Replacements in a minibinder against a peptidase M15A domain protein

The starting design is a 94-residue minibinder that rests its beta strands and a long, proline-rich loop against the target, a peptidase M15A C-terminal domain-containing protein (possibly just one domain of it).

Target sequence: MTQSQTALKNNIYNEPNAEQIENLRQLCQTILQPIREDFQLPIKITSGFRSPELCEILGSKSTSQHCANECAAADFEIPGVDNKKVFRHIIENLPFDQIILEYYDESDINSGWIHVSWSPNPREQALTKDKEGYKTW

Starting binder: MKSEALKLVEEWAKEAGAKIISREETEDGWVVLFLRAKYTLEKFLEVFPDYHDGRVPSPPFPPDSPVFLIPSPPYIDEEDGEIIPQFVALYPKQ

This is the structural model for those sequences.
Amino acid sequence: MTQSQTALKNNIYNEPNAEQIENLRQLCQTILQPIREDFQLPIKITSGFRSPELCEILGSKSTSQHCANECAAADFEIPGVDNKKVFRHIIENLPFDQIILEYYDESDINSGWIHVSWSPNPREQALTKDKEGYKTW
Amino acid sequence: MKSEALKLVEEWAKEAGAKIISREETEDGWVVLFLRAKYTLEKFLEVFPDYHDGRVPSPPFPPDSPVFLIPSPPYIDEEDGEIIPQFVALYPKQ
Repeated sequence: MTQSQTALKNNIYNEPNAEQIENLRQLCQTILQPIREDFQLPIKITSGFRSPELCEILGSKSTSQHCANECAAADFEIPGVDNKKVFRHIIENLPFDQIILEYYDESDINSGWIHVSWSPNPREQALTKDKEGYKTW
Repeated sequence: MKSEALKLVEEWAKEAGAKIISREETEDGWVVLFLRAKYTLEKFLEVFPDYHDGRVPSPPFPPDSPVFLIPSPPYIDEEDGEIIPQFVALYPKQ
């Protein structure tokens, strides 16, 4: 655990409000469930909702997509499936706001993860990210 | 008469040692559950061996299940140093 996570204390309320719940619901219904149905495999979500307070403590901006204030986001993978294949599928078929293939290594198709967001006003922005930063897909 | 989605969440929570803290419903007929667990560091890593950089993986629910479990980064209880992960579960009401 990091020092900042230690400082989060059990006084930090991390339950989503009604707006954040609705944004998460839209992400699940319009993006995550179709992915699971299209691949017929379970998805493993590794990051999702963070309250604005938690985002600030962890060094994330309160406008982070995981904060679910104006959008919602999840980081996920489908175990056993090439992350790039899932990434391309979403770009071609689903109403994403932003999608990022993060830390994907071509020599290991199970490496990295996919960040996907939902927004009422989707950008349809596709990127890759590694230690050198973001690149347009 | 308990929905299949709720049963899956409850089964996972029992296996993980997590508790359902609250339940809400959206206007569009979804159920939202807030869950929390509390572990020693040793137990936390036993339950979540793949924990990395604040990332607590959700279980891979079956694809025909409507359940999503959205994790948050865990935090530390100041009083005893134990680790507290939190989750939001969402599914359509049957």

The binder's W30 and F68 lie against the target helix carrying C28, while its S58 and P71 form backbone hydrogen bonds with the target's I45 and G48. Binder R55 makes a salt bridge with target D75. All structures and effects described here come from computational prediction, and none has been measured. Each candidate is compared with the parent sequence, meaning the best design up to that point. Replacements are always in the binder.

The first candidate combines V67I and Q86H. The binder's V67 hydrogen bonds to target R36 through its backbone, and strand residue Q86 only grazes target N14. The pair is predicted to improve binding and is carried forward. I67 keeps the backbone bond, while H86 packs against the target's I12 and N14. The flat imidazole ring may cover this loop better than glutamine does, though neither replacement is tested alone.

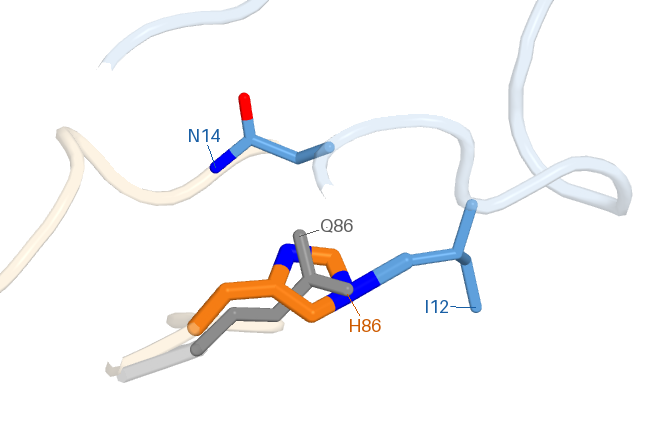
Q86H beside target I12 and N14, with the old side chain gray, the new one orange and target residues blue. The close-ups each come from a single predicted structure, whose polar contacts are dashed; only those that persist from model to model count as bonds in the text.

Next come W30S and V56I. The tryptophan covers target R25, C28 and Q29, and the valine shares a backbone hydrogen bond with target T46. Predicted binding is severely impaired, so the parent sequence stays. I56 retains its bond, but S30 hardly reaches target R25 and the binder shifts. Removing a broad aromatic surface from the helix is the likelier cause.

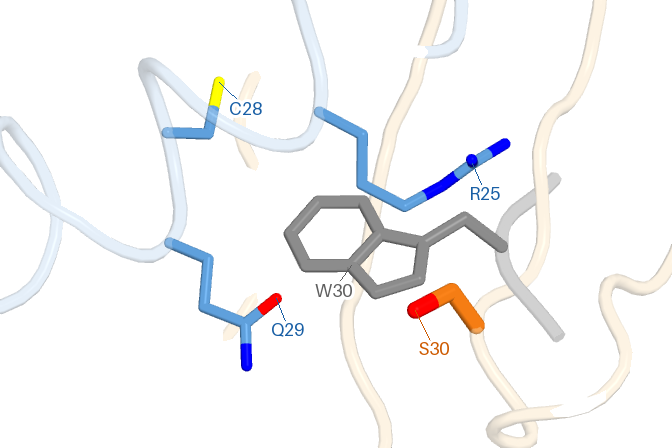
W30S with target R25, C28 and Q29.

R36K and P57A alter a binder arginine with no consistent target contact and a loop proline resting on target K44. Together they are predicted to impair binding greatly and are dropped. The lysine finds no lasting partner either, and A57 merely brushes target K44 and T46. Proline may supply both packing and a stiff backbone here.

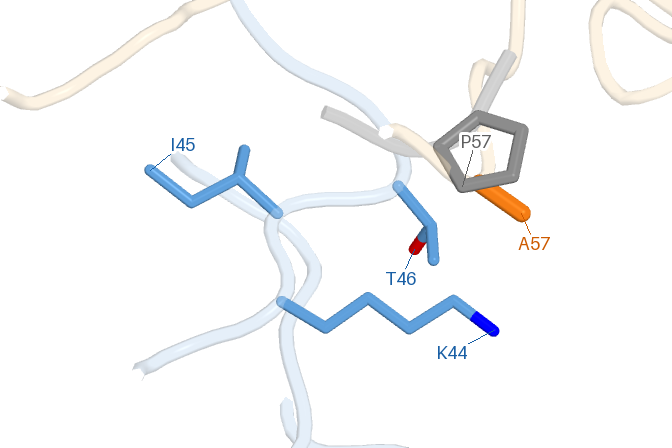
P57A with target K44, I45 and T46.

Another candidate carries F34S, P57S and E78A. In the parent sequence, F34 lies on target E15, P16 and I21, P57 on target K44, and E78 on target K9. A large predicted impairment rules it out. S57 still packs on K44, but the other two new residues scarcely meet the target, the binder moves, and its V56 loses the backbone bond to target T46. Lost aromatic packing and a looser loop could both contribute.

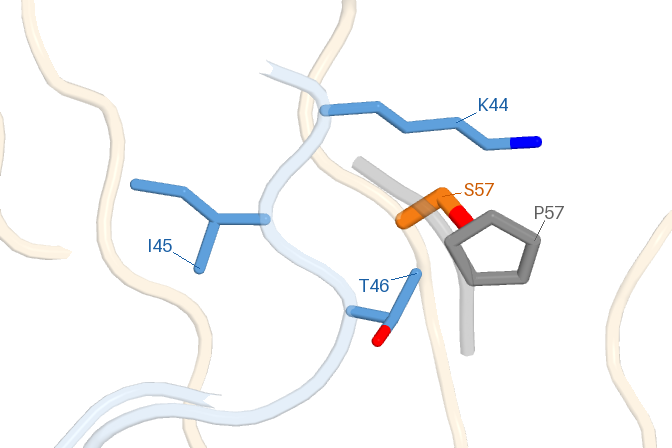
P57S with target K44, I45 and T46.

S22N and I67L replace a serine in marginal contact with target E15 and the isoleucine whose backbone bonds to target R36. Predicted binding is essentially unchanged, and neither is kept. N22 remains marginal and L67 makes the same bond, as expected for an interaction that needs no particular side chain.

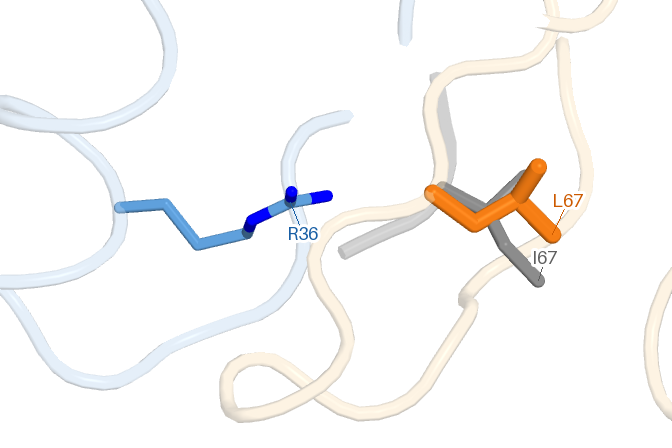
I67L beside target R36.

E24K comes with P60L. The strand glutamate packs on target I21, and the loop proline on target P42. This candidate is predicted to improve binding and becomes the parent sequence. K24 forms a salt bridge with target E15, which sat near the like-charged glutamate in the starting design. L60 reaches target K44 and P79 as well as P42. Better charge matching and wider nonpolar contact are both plausible, and their shares cannot be separated.

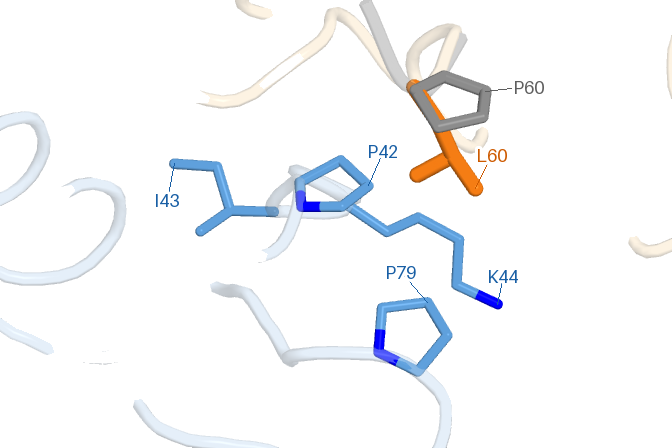
P60L among target P42, I43, K44 and P79.

P63F and S65E fall in the long loop. P63 packs on target R36, Q40 and L41, with a backbone bond to target Q33, and the backbone of S65 bonds to target R36. The prediction shows no real change in binding, so the parent sequence stands. Both new residues reproduce the old contacts, suggesting that the ring has room but gains little, and the glutamate makes no salt bridge.

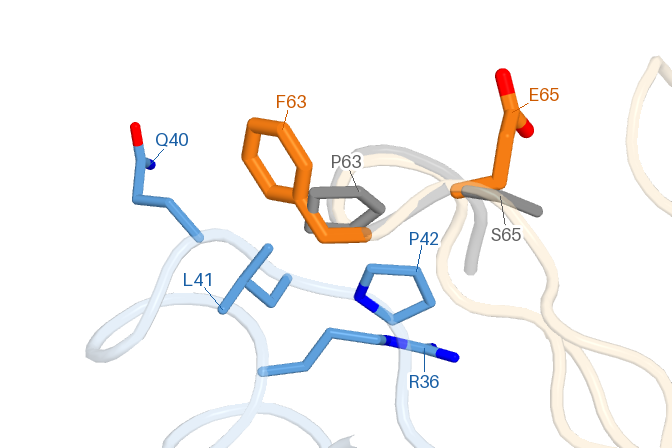
P63F and S65E with target R36, Q40, L41 and P42.

In the candidate with R36I and S72L, the binder's arginine was just skimming target N10, and its serine target N14, F49 and L54. Binding is predicted to be much impaired, and both are discarded. I36 has no stable contact. L72 packs on target F49, but binder F34 and H86 both lose their packing on target N14. Leucine may be too bulky for this polar corner.

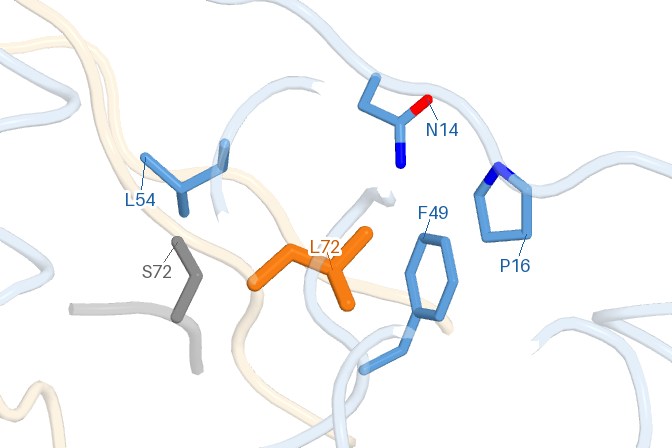
S72L with target N14, P16, F49 and L54.

S65Q and I70M change the serine whose backbone bonds to target R36 and a strand isoleucine lying on target G48. They are predicted to impair binding and are left behind. Q65 keeps the bond and M70 adds contact with target I45, but binder P71 loses its packing on that same residue, and binder R55 its packing on target W113. Since glutamate was tolerated at 65, I suspect the flexible methionine unsettles its neighbors.

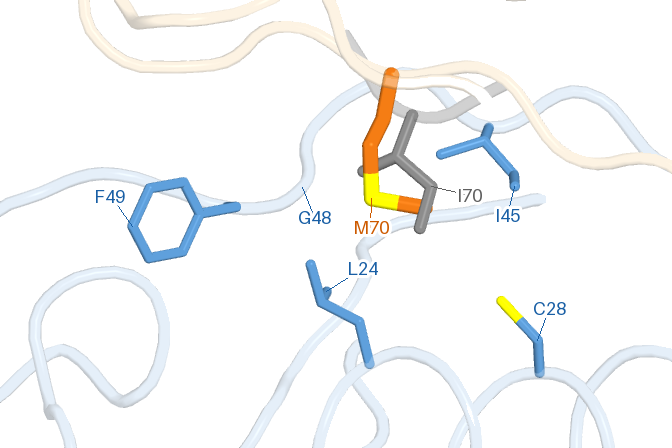
I70M with target L24, C28, I45, G48 and F49.

F68W and V88R enlarge two strand residues: F68 sits against target C28, L32, Q33 and R36, and V88 against target P16. The candidate is predicted to impair binding drastically and is rejected. No reliable placement of the binder emerges, so new contacts cannot be described. Tryptophan might overfill its site, or arginine might put a charge where a small nonpolar group fits.

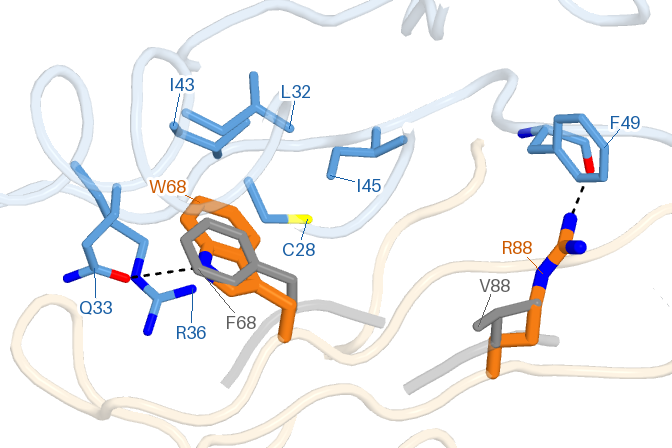
F68W and V88R, with target C28, L32, Q33, R36, I43, I45 and F49.

V56Q and F68S revisit the valine bonded to the target's T46 backbone and the phenylalanine on the target helix. Here too, predicted binding is heavily impaired and the parent sequence is retained. Q56 adds a hydrogen bond to the target's I45 backbone, and S68 makes one to target R36. However, the aromatic packing disappears, along with binder R55's salt bridge and S58's backbone pairing. The new polar bonds apparently cannot make up for these losses.

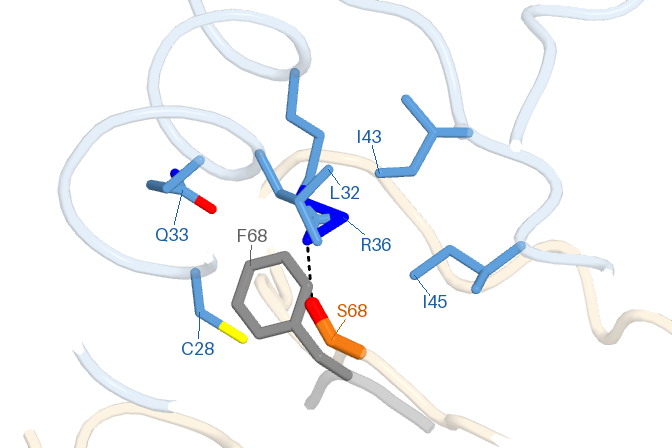
F68S with target C28, L32, Q33, R36, I43 and I45.

Now consider R55S, I67W and L90V. R55 packs on target T46 and W113 while pairing with target D75, the I67 backbone bonds to target R36, and L90 contacts target L24. The set is predicted to impair binding sharply and goes no further. S55 reaches only T46, W67 loses the bond, and V90 packs on target C28 instead. Serine has neither the length nor the charge of arginine, but any of the three could be responsible.

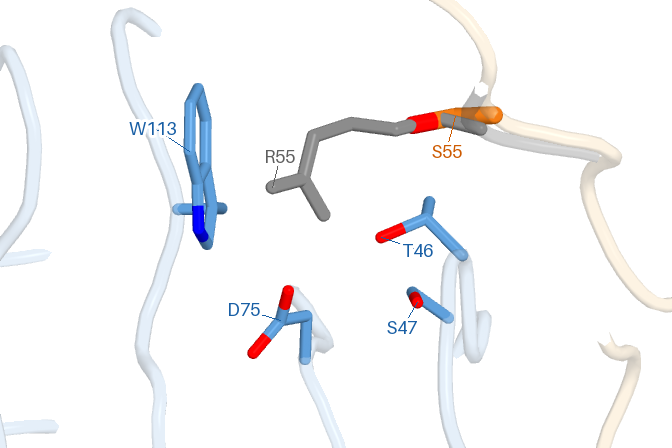
R55S with target T46, S47, D75 and W113.

R36L and P63L put leucines in place of the binder arginine grazing target N10 and the proline on target R36, Q40 and L41. Predicted binding holds about level, and the parent sequence remains. L36 packs on target N11, while L63 adds target P42 but gives up the backbone bond to target Q33. The binder's arginine thus seems dispensable, which points toward the accompanying replacements in the earlier R36K and R36I candidates.

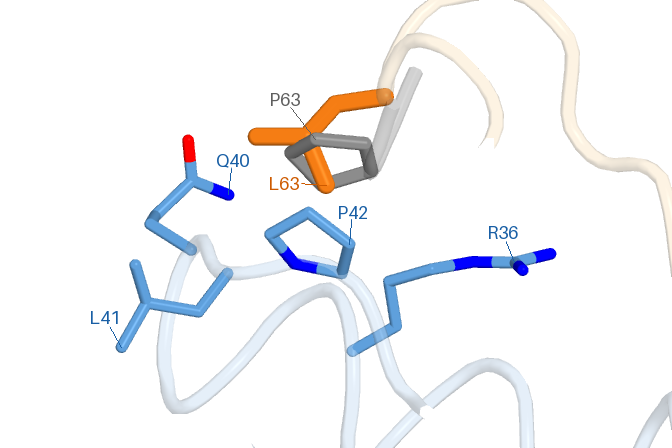
P63L with target R36, Q40, L41 and P42.

S22A, R55H and L90A affect a serine now hydrogen bonded to target E15, the arginine bridging to target D75, and the leucine on target L24. The predicted impairment of binding is large, and none is adopted. Both alanines make only faint contact. H55 still packs on target W113 but forms no salt bridge, probably because histidine is shorter and mostly uncharged. All three sites lose something, so the blame may be shared.

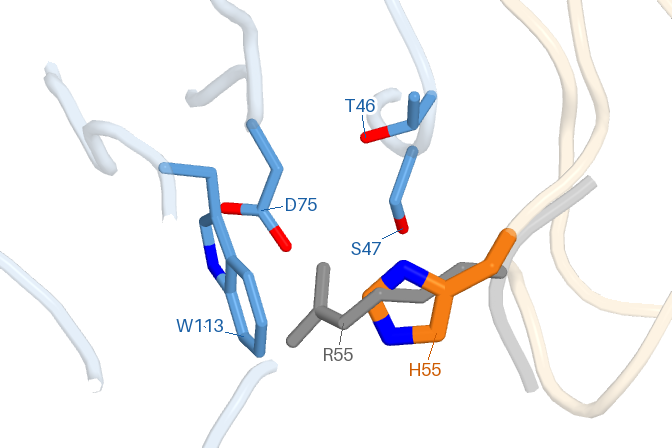
R55H with target T46, S47, D75 and W113.

R36K returns, this time with S58V. Binder R36 is barely in contact with target N10, whereas S58 packs on target I45 and bonds to its backbone through both main chain and side chain. This pair is predicted to impair binding and is set aside. K36 has no steady partner, and V58 keeps the packing without the hydrogen bonds. The serine hydroxyl likely helps hold the loop against the target strand.

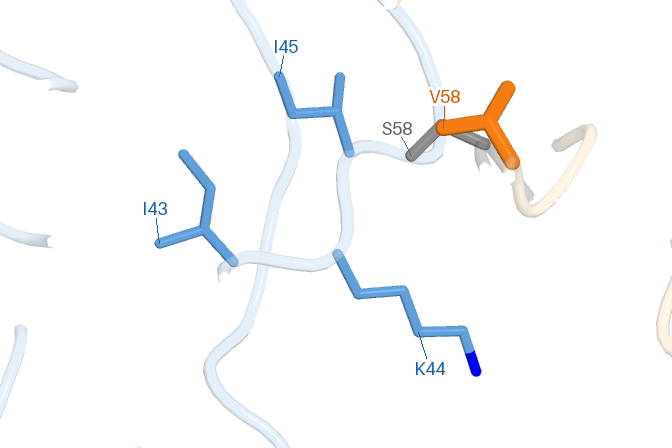
S58V with target I43, K44 and I45.

P74F and L90N replace a loop proline at the fringe of target L58 and the leucine on target L24. Binding is predicted to be strongly impaired, leaving the parent sequence in place. F74 makes no persistent contact, and N90 only brushes target C28. Asparagine probably suits this nonpolar site poorly, and the proline may have been shaping its loop.

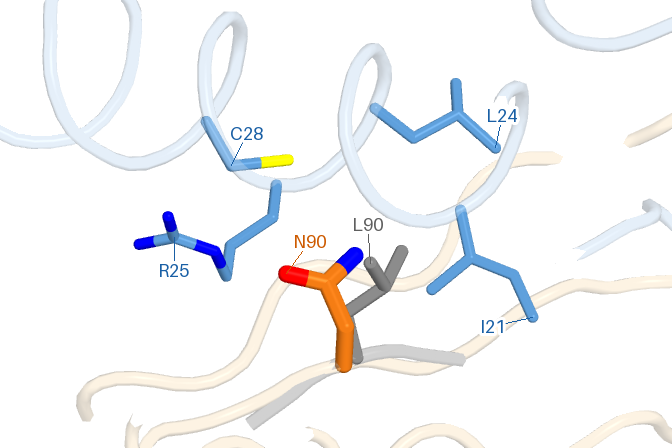
L90N with target I21, L24, R25 and C28.

F61Y, P66G and L69E involve only glancing contacts: F61 with target R36 and P42, P66 with target R36, and L69 with target I45. The trio is predicted to improve binding and enters the parent sequence. The new residues remain peripheral, while a backbone bond to target R36 passes from binder S65 to P63. Glycine may let the loop settle differently, but the contacts do not really explain the gain.

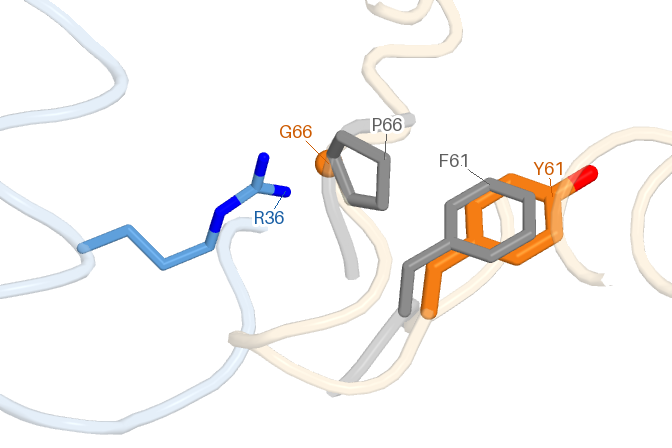
F61Y and P66G near target R36.

G54S and P74V change two loop residues that lightly touch target T46 and L58, respectively. They are predicted to impair binding substantially and are not retained. Neither new residue holds a target contact, and the binder shifts: its S72 loses hydrogen bonds to target N14 and F49, and its H86 comes off target N14. Glycine and proline have unusual backbone preferences, so a change in loop shape is a reasonable explanation.

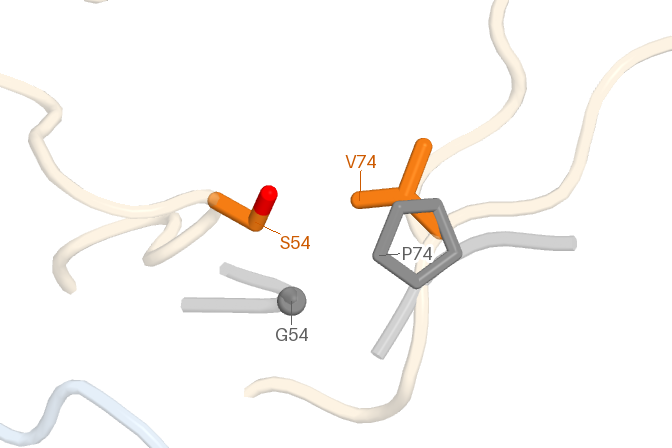
P74V and G54S, with no target residue near enough to draw.

The best design overall carries E24K, P60L, F61Y, P66G, V67I, L69E and Q86H. It is predicted to bind far better than the starting design, with a confidently modelled interface.

Final binder: MKSEALKLVEEWAKEAGAKIISRKETEDGWVVLFLRAKYTLEKFLEVFPDYHDGRVPSPLYPPDSGIFEIPSPPYIDEEDGEIIPHFVALYPKQ

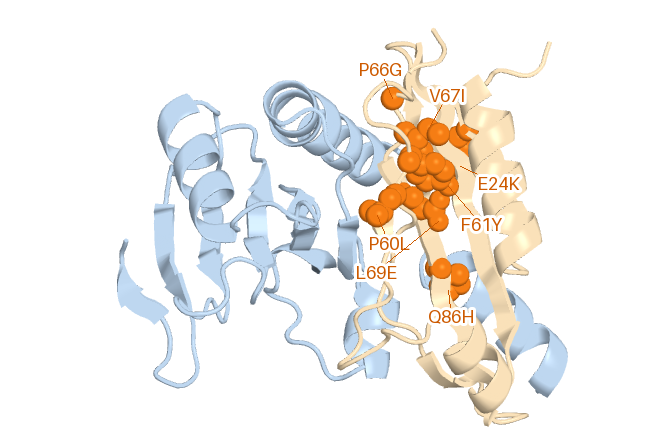
The final complex, with the target pale blue, the binder pale orange and side chains that differ from the start as orange spheres.

For this target, the predictions favor aromatic binder residues W30 and F68 on the helix around target C28, F34 near target P16, and leucines at 60 and 90 against target P42 and L24. They favor matching the target's acids, with K24 facing target E15 and R55 facing target D75. Small serines at 58 and 72 suit the target backbone at I45 and F49, and H86 suits target N14. Binder positions 36, 63 and 65 appear more forgiving.

The things to avoid are shrinking the aromatic anchors, R55 or L90, adding bulk at 72, enlarging 68 and 88 together, and disturbing G54, P57 or P74, which may set loop shape. Because every candidate changes several residues at once, these preferences for individual positions remain inferences.